A histidine on the helical surface of the flagellar biosynthesis protein FliS, from Alphaproteobacteria, lay where the heavy chain (HC) and light chain (LC) of an antibody Fv met. Its ring offered both a flat face and hydrogen-bonding nitrogens. All structures and changes in binding described here came from computation, not experiment.

Target sequence: MNYGKITQAYQNAENQALQETEDPHLIVLTMFNALLKSMGIFAENVDISNGGQLELKSKHFARALTIIYALQTSLDFEKGGDIAENLFQLYEFARQKLLEDLKSGKPDGTVHAVHCLADIRDAWDEMGKQNAGHG

Starting Fv: VH: EVKLVESGGGLVKPGGSLKLSCTASGINLEDNYMSWVRQIPEKRLEWVASIGRGDLKFYPDSVKGRFTISRDNVRNILYLQMSSLRSEDTALYYCARGTILGYWGQGTLVTVSS VL: DIVMTQAAFSNPVTLGTSASISCRSTKSVLEVAGITFLYWYLQKPGQSPQLLIYQLSNRASGVPDRFSSSGSGTDFTLRISRVEAEDVGVYYCAQRNVATITFGGGTKLEIK

Predicted complex (target, then binder):
Amino acid sequence: MNYGKITQAYQNAENQALQETEDPHLIVLTMFNALLKSMGIFAENVDISNGGQLELKSKHFARALTIIYALQTSLDFEKGGDIAENLFQLYEFARQKLLEDLKSGKPDGTVHAVHCLADIRDAWDEMGKQNAGHG
Amino acid sequence: EVKLVESGGGLVKPGGSLKLSCTASGINLEDNYMSWVRQIPEKRLEWVASIGRGDLKFYPDSVKGRFTISRDNVRNILYLQMSSLRSEDTALYYCARGTILGYWGQGTLVTVSS
Amino acid sequence: DIVMTQAAFSNPVTLGTSASISCRSTKSVLEVAGITFLYWYLQKPGQSPQLLIYQLSNRASGVPDRFSSSGSGTDFTLRISRVEAEDVGVYYCAQRNVATITFGGGTKLEIK
């Protein structure tokens, strides 16, 4: 997959959703880190019968969904084209896995989604290093 | 600059235990997916443990139950606790950052021999 | 587990010409939303592995554009155009299936 095109899929989001910062790339990276943290905590706590804590499960499920929606709504489909569509489908995959796991009490779908999203997070981080003008 | 430095390798007898450390700088281990990968001295690379956010831990069947990955977020040190060591665990052990394994340390050698 | 297979040696190449390194898997490599979880690493003599290519076709930071990767399903190829002396080393492919990573046995690039 061409990760340069992933950066293009988020360029409009930098102008609209992330206007508060001088480094919009860092804001998106921070969103990925927060999403992955909440999904991990949810996955560790979703099985109440195996020691999961209901408060952590519920809180981090809600936080993960909120961040997923923010990432989805920040996509620019005109500039991002097929890459933006692929990212949207990846976020839908993650959302669906969270819902399935909440219902089943098992973390397997969320763990799968975490590994997919973690690769995107790492790719986003790598793109920021290339675009920062380091010689 | 991300820097990963492994330590704690050495010679150990079969059945013994050893704890490896990976000291990280330039990143916060709490916020990163981290892995241990080993290399048999001639060629082969083999993944042996990962730890993700939320303290999720993953192992291949070859080491599950014998190896434990963990981290000290205050000291920023990643650990691999190895027990019930076997001769086939002899390898150079690397820590690596991210699911893409974008940064690797220099490795620490573990030799399991009578 | 998915087994990744590489020949131990490339065909020797003359400096400045192209080289190809093949990697095959026993099952289709995971693809989600158009993203293929296939990776290439280079281990230069005396060094740790370094990431070259992630997610099939993306070059890591600092990797020259003479490195490229393609393929699908179970058959993947790393291509190096205009091979240079500094390209000497062992090239590993790897795949990730959720948490599980498996590496090929490595292909040593040989220069005539």

Numbering ran sequentially along each chain. Antibody residues are marked HC or LC, and unmarked ones belong to FliS. The histidine, His115, sat among Val111, His112 and Cys116, with acidic Asp119, Asp122 and Asp125 further along. Each design was built from, and compared with, the best so far: the incumbent.

The first design, LC p.Ala99Asn in CDR-L3, ranked far worse. The alanine had rested against His115, and with asparagine the complex could not be modelled reliably. The larger, polar amide may have fitted poorly, but no dependable contacts were available to show it.

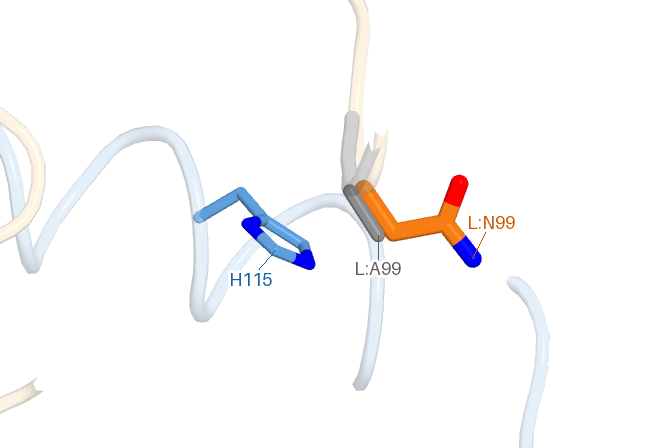
LC p.Ala99Asn beside His115, with the old side chain in gray, the new one in orange and target residues in blue. The close-ups each come from a single predicted structure, whose polar contacts are dashed; some don't hold up in repeat predictions, and the text doesn't count them.

HC p.Tyr33Arg in CDR-H1 was predicted to be strongly deleterious. The tyrosine had both lain against His115 and hydrogen-bonded to it. The variant's placement was uncertain, so one could only infer that a flexible cation was a poor stand-in for the phenolic ring.

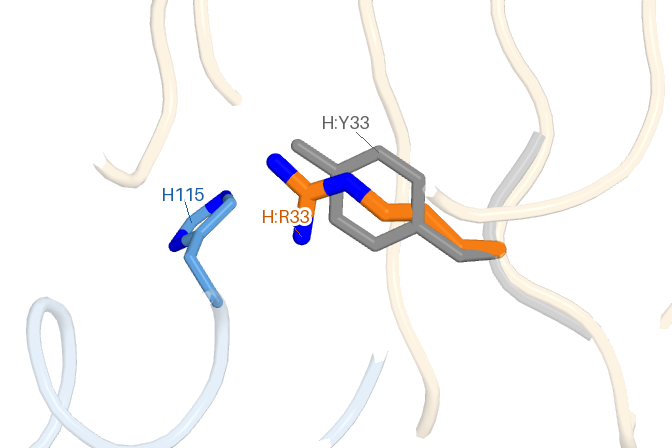
HC p.Tyr33Arg near His115, with the variant laid onto the earlier design's pose.

With HC p.Arg97Asp in CDR-H3, predicted affinity decreased sharply. The arginine had formed a salt bridge with Asp125, despite sitting near positive Arg121 and Lys129. Aspartate made no lasting target contact, suggesting that the bridge had outweighed the nearby repulsion.

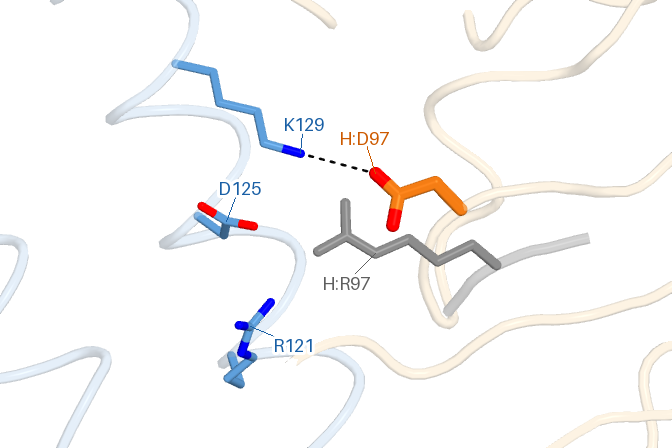
HC p.Arg97Asp with Arg121, Asp125 and Lys129.

LC p.Val98Asn in CDR-L3 ranked better and became the incumbent. Valine had leaned on Val111, His112 and His115. Asparagine gave up Val111, stayed against His112 and hydrogen-bonded to His115. A small polar group plausibly suited these histidines better than plain hydrocarbon did.

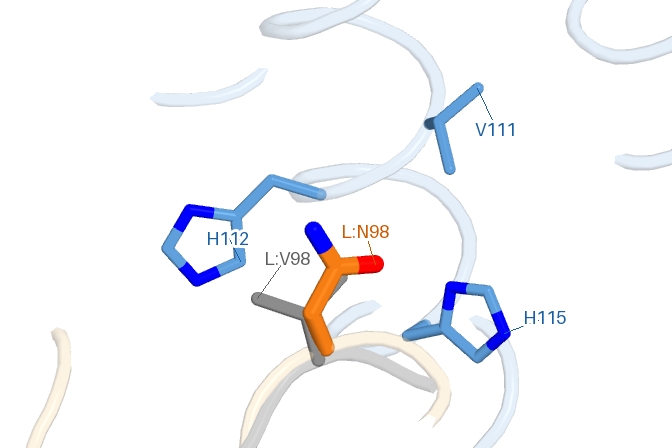
LC p.Val98Asn with Val111, His112 and His115.

Combining HC p.Tyr33Leu, HC p.Leu56Val and LC p.Ser61Thr made the modelled interaction much weaker. HC Leu33 only grazed His115 and lacked the hydrogen bond. In CDR-H2, the shorter HC Val56 kept Gly40 and Glu44 but lost Ala43. In CDR-L2, LC Thr61 hydrogen-bonded to Glu126, as the serine's backbone had, and touched Gln130. The loosened hold on His115 was a likely contributor, though no substitution was isolated.

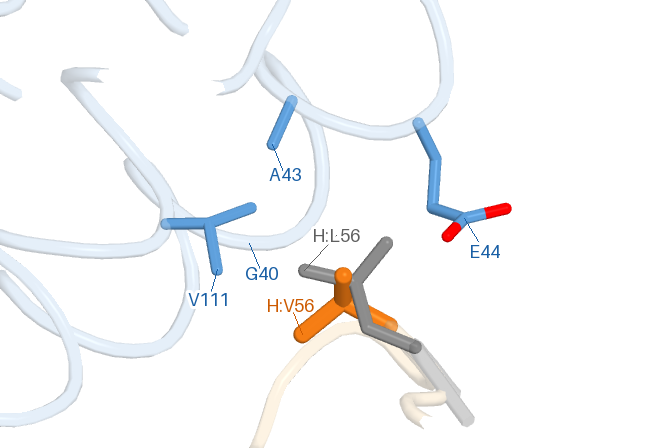
HC p.Leu56Val with Gly40, Ala43, Glu44 and Val111.

HC p.Leu29Val in CDR-H1 was predicted to be neutral, and the incumbent stayed. Neither side chain made a persistent contact with FliS, so shortening it had little to alter at the interface.

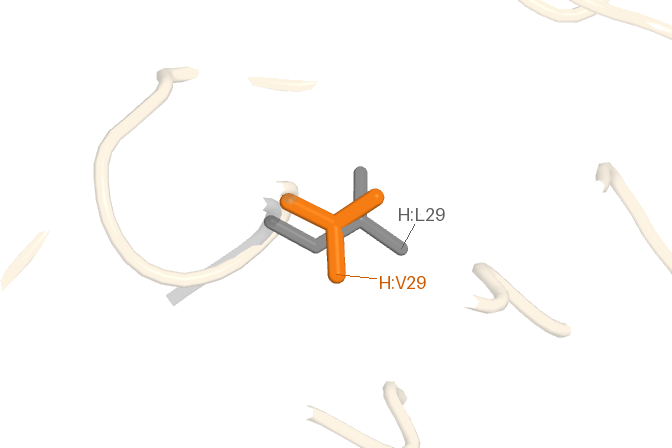
HC p.Leu29Val, with no target residue close enough to draw.

The design carrying HC p.Thr99Glu in CDR-H3 ranked far lower. Threonine had hydrogen-bonded to Asp119, both side chain and backbone, and to Asp122. Of those bonds, glutamate kept only the one from its own backbone to Asp122. It bonded to His115 instead, while HC Tyr33 lost its bond there. Replacing a hydroxyl donor with a negative charge between aspartates was probably costly.

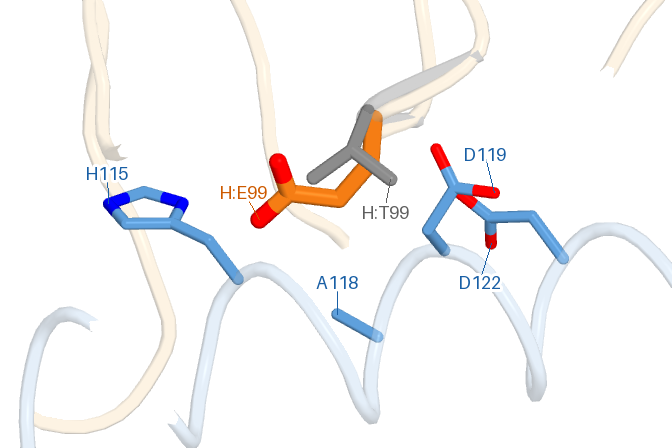
HC p.Thr99Glu with His115, Ala118, Asp119 and Asp122.

Together, HC p.Phe58Tyr, HC p.Gly98Met and HC p.Thr99Ser ranked far worse. HC Phe58 in CDR-H2 had covered Val111 and His115, and HC Gly98 had skimmed Asp122 next to the bonds of HC Thr99. No trustworthy arrangement emerged for the variant. Methionine might have crowded the loop, but the substitutions could not be judged separately.

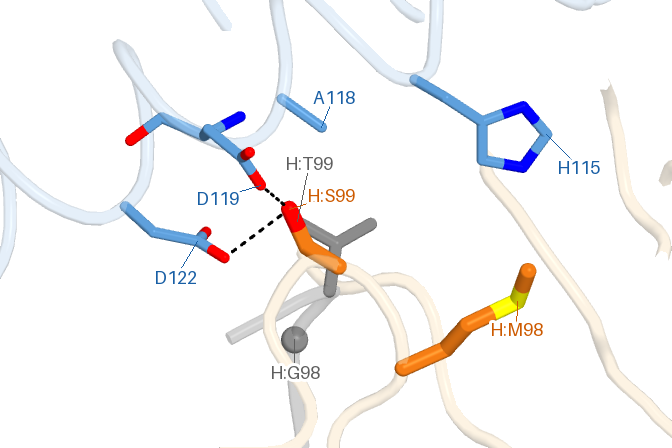
HC p.Thr99Ser and HC p.Gly98Met with His115, Ala118, Asp119 and Asp122.

Predicted affinity decreased with LC p.Phe37Val in CDR-L1. The ring had spanned Cys116 and Asp119, whereas valine scarcely reached Asp119. HC Ile100 and LC Tyr39 also stopped nestling against that aspartate. A new salt bridge from LC Arg96 to Asp119 apparently did not repay the lost packing.

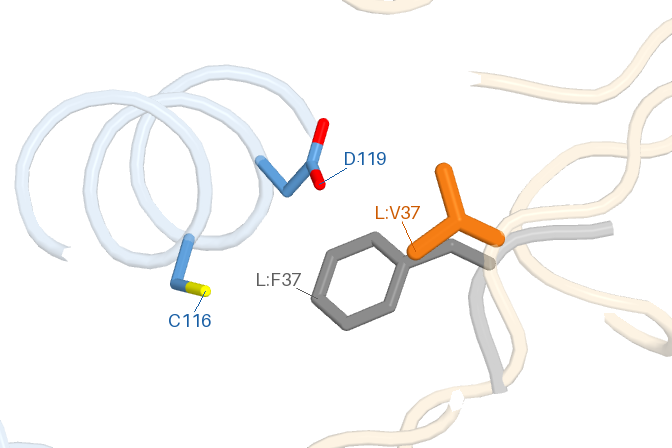
LC p.Phe37Val with Cys116 and Asp119.

For HC p.Gly52Ser, HC p.Arg53Gln and LC p.Ala33Ser together, the modelled interaction got stronger, and this design became the incumbent. In CDR-H2, HC Ser52 just brushed Val114. HC Gln53 kept the arginine's contacts with Leu36 and Lys37, shedding both its hydrogen bond to Asn33 and its positive charge near Arg121. HC Glu30 now touched Lys37, and HC Asp31 formed a salt bridge with it. In CDR-L1, LC Ser33 stayed against Gln89 and Leu90 and added a hydrogen bond to the Leu90 backbone. Charge relief and the new bonds could each have helped, but the credit belonged to the set.

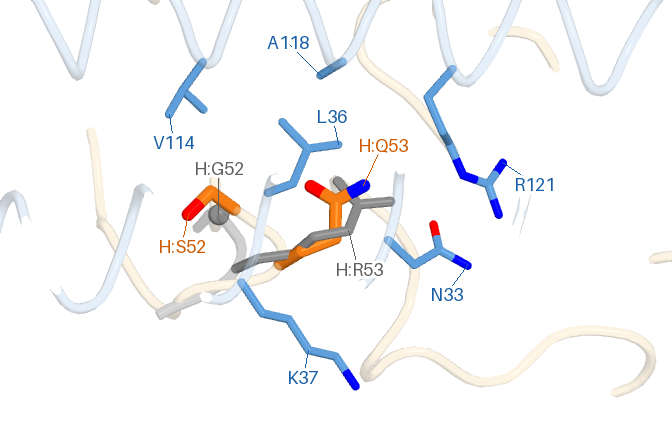
HC p.Arg53Gln and HC p.Gly52Ser with Asn33, Leu36, Lys37, Val114, Ala118 and Arg121.

HC p.Tyr33Ile ranked lower. Isoleucine settled against Ala118 and abandoned His115, while HC Glu30 and HC Asp31 lost their contact and salt bridge with Lys37. Arginine, leucine and isoleucine all lacked tyrosine's ring and hydroxyl, a pairing that seemed well matched to the histidine.

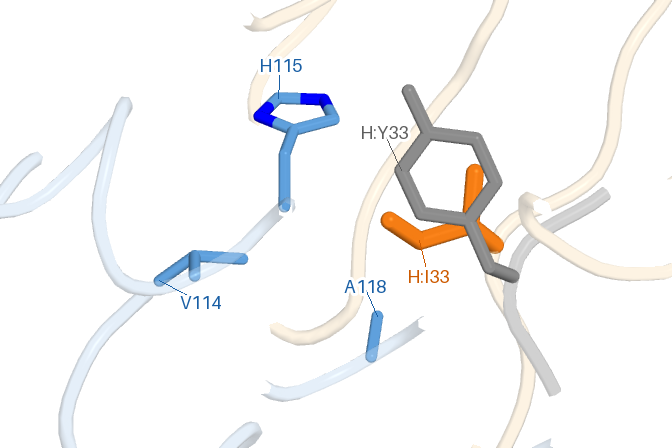
HC p.Tyr33Ile with Val114, His115 and Ala118.

The combination of HC p.Gln53Asn, LC p.Phe37Tyr and LC p.Asn98Lys was predicted to be deleterious. The shorter HC Asn53 reached Leu36 but not Lys37, and the HC Asp31 salt bridge disappeared. LC Lys98 touched His112 without bonding to His115, while LC Tyr37 preserved the phenylalanine's contacts. The losses pointed toward HC position 53 or LC position 98, without settling the cause.

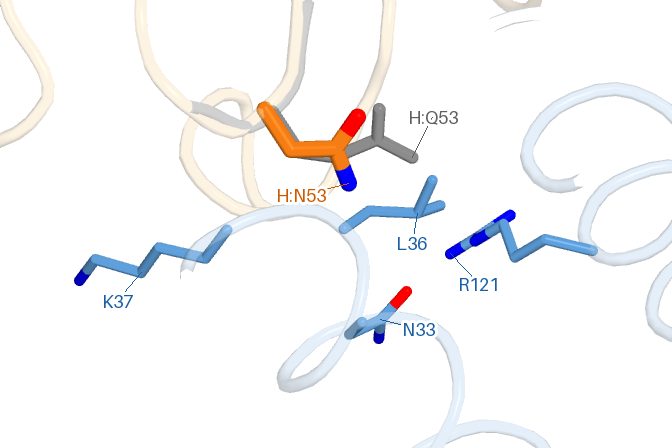
HC p.Gln53Asn with Asn33, Leu36, Lys37 and Arg121.

LC p.Val32Gln in CDR-L1 ranked about level with the incumbent and was not kept. Glutamine lay against Phe93 and Cys116 as valine had, perhaps through its methylene groups. The LC Asn98 bond to His115 vanished without evident cost, so that bond alone might not explain the earlier gain.

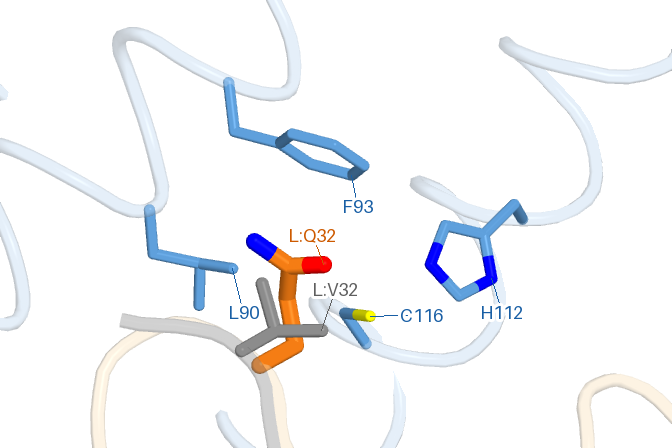
LC p.Val32Gln with Leu90, Phe93, His112 and Cys116.

With LC p.Tyr39Thr in CDR-L1, the modelled interaction got weaker. Tyrosine had touched Asp119 and hydrogen-bonded to it. Threonine also carried a hydroxyl but was presumably too short to deliver it, and held no target contact. HC Ile100 lost its contact with Asp119 and its backbone bond to Asp122 as well.

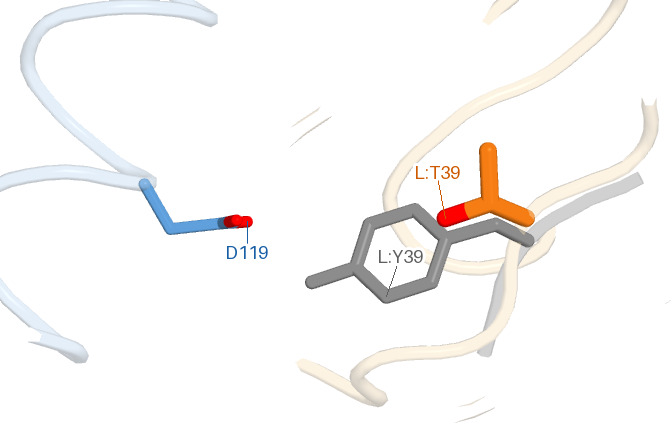
LC p.Tyr39Thr with Asp119.

A design joining HC p.Phe58Leu, LC p.Ser33Asn and LC p.Gln55Lys ranked far worse. HC Leu58 kept His115 but lost Val111. LC Asn33 only skimmed Asn86, Gln89 and Leu90, without the serine's hydrogen bond. In CDR-L2, LC Lys55 retained the bond to the Asp119 backbone but lost the one to its side chain, and formed no salt bridge despite its charge. With several regions loosened at once, no single cause stood out.

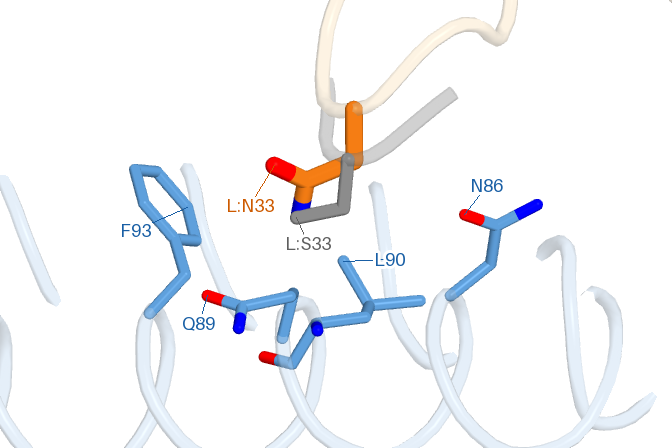
LC p.Ser33Asn with Asn86, Gln89, Leu90 and Phe93.

LC p.Ala99Thr left predicted affinity essentially unchanged and was not adopted. Threonine rested against His115 like alanine. Elsewhere, LC Ser33 gained a bond to the Gln89 backbone and LC Asn98 lost its bond to His115. Since threonine was tolerated, polarity alone was unlikely to explain asparagine's result here, and shape may have mattered more.

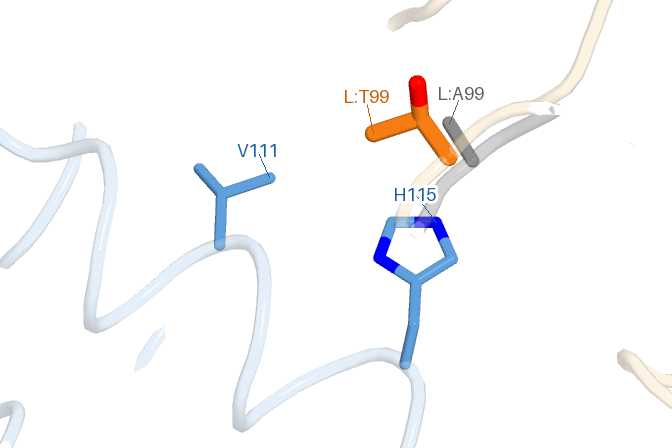
LC p.Ala99Thr with Val111 and His115.

The best design overall carried LC p.Val98Asn with HC p.Gly52Ser, HC p.Arg53Gln and LC p.Ala33Ser. It ranked far better than the start, and its interface was modelled with confidence.

Final Fv: VH: EVKLVESGGGLVKPGGSLKLSCTASGINLEDNYMSWVRQIPEKRLEWVASISQGDLKFYPDSVKGRFTISRDNVRNILYLQMSSLRSEDTALYYCARGTILGYWGQGTLVTVSS VL: DIVMTQAAFSNPVTLGTSASISCRSTKSVLEVSGITFLYWYLQKPGQSPQLLIYQLSNRASGVPDRFSSSGSGTDFTLRISRVEAEDVGVYYCAQRNNATITFGGGTKLEIK

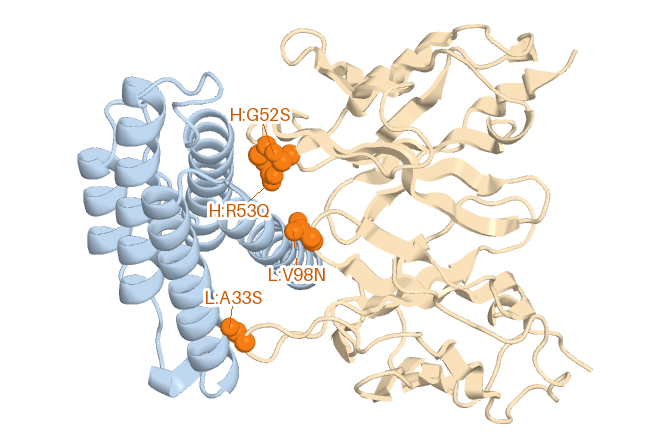
The whole final complex, with FliS in pale blue, the Fv in pale orange and side chains that differ from the start as orange spheres.

The predictions favored a binder built around His115 and the neighboring aspartates. At His115, they preferred tyrosine at HC 33, asparagine at LC 98 and a compact alanine or threonine at LC 99, with HC Phe58 retained alongside. The acidic stretch suited hydrogen-bond donors of the right reach in HC Thr99 and LC Tyr39, supported by LC Gln55, an aromatic ring at LC 37, and HC Arg97 opposite Asp125. Neutral HC Gln53 near Lys37 and Arg121, HC Ser52, and LC Ser33 at the Leu90 backbone were favored as a group, while HC 29 and LC 32 each tolerated the replacement tried. The predictions argued against acidic side chains facing the aspartates, asparagine at LC 99, and exchanging the aromatic rings at His115 or Asp119 for smaller or flexible side chains.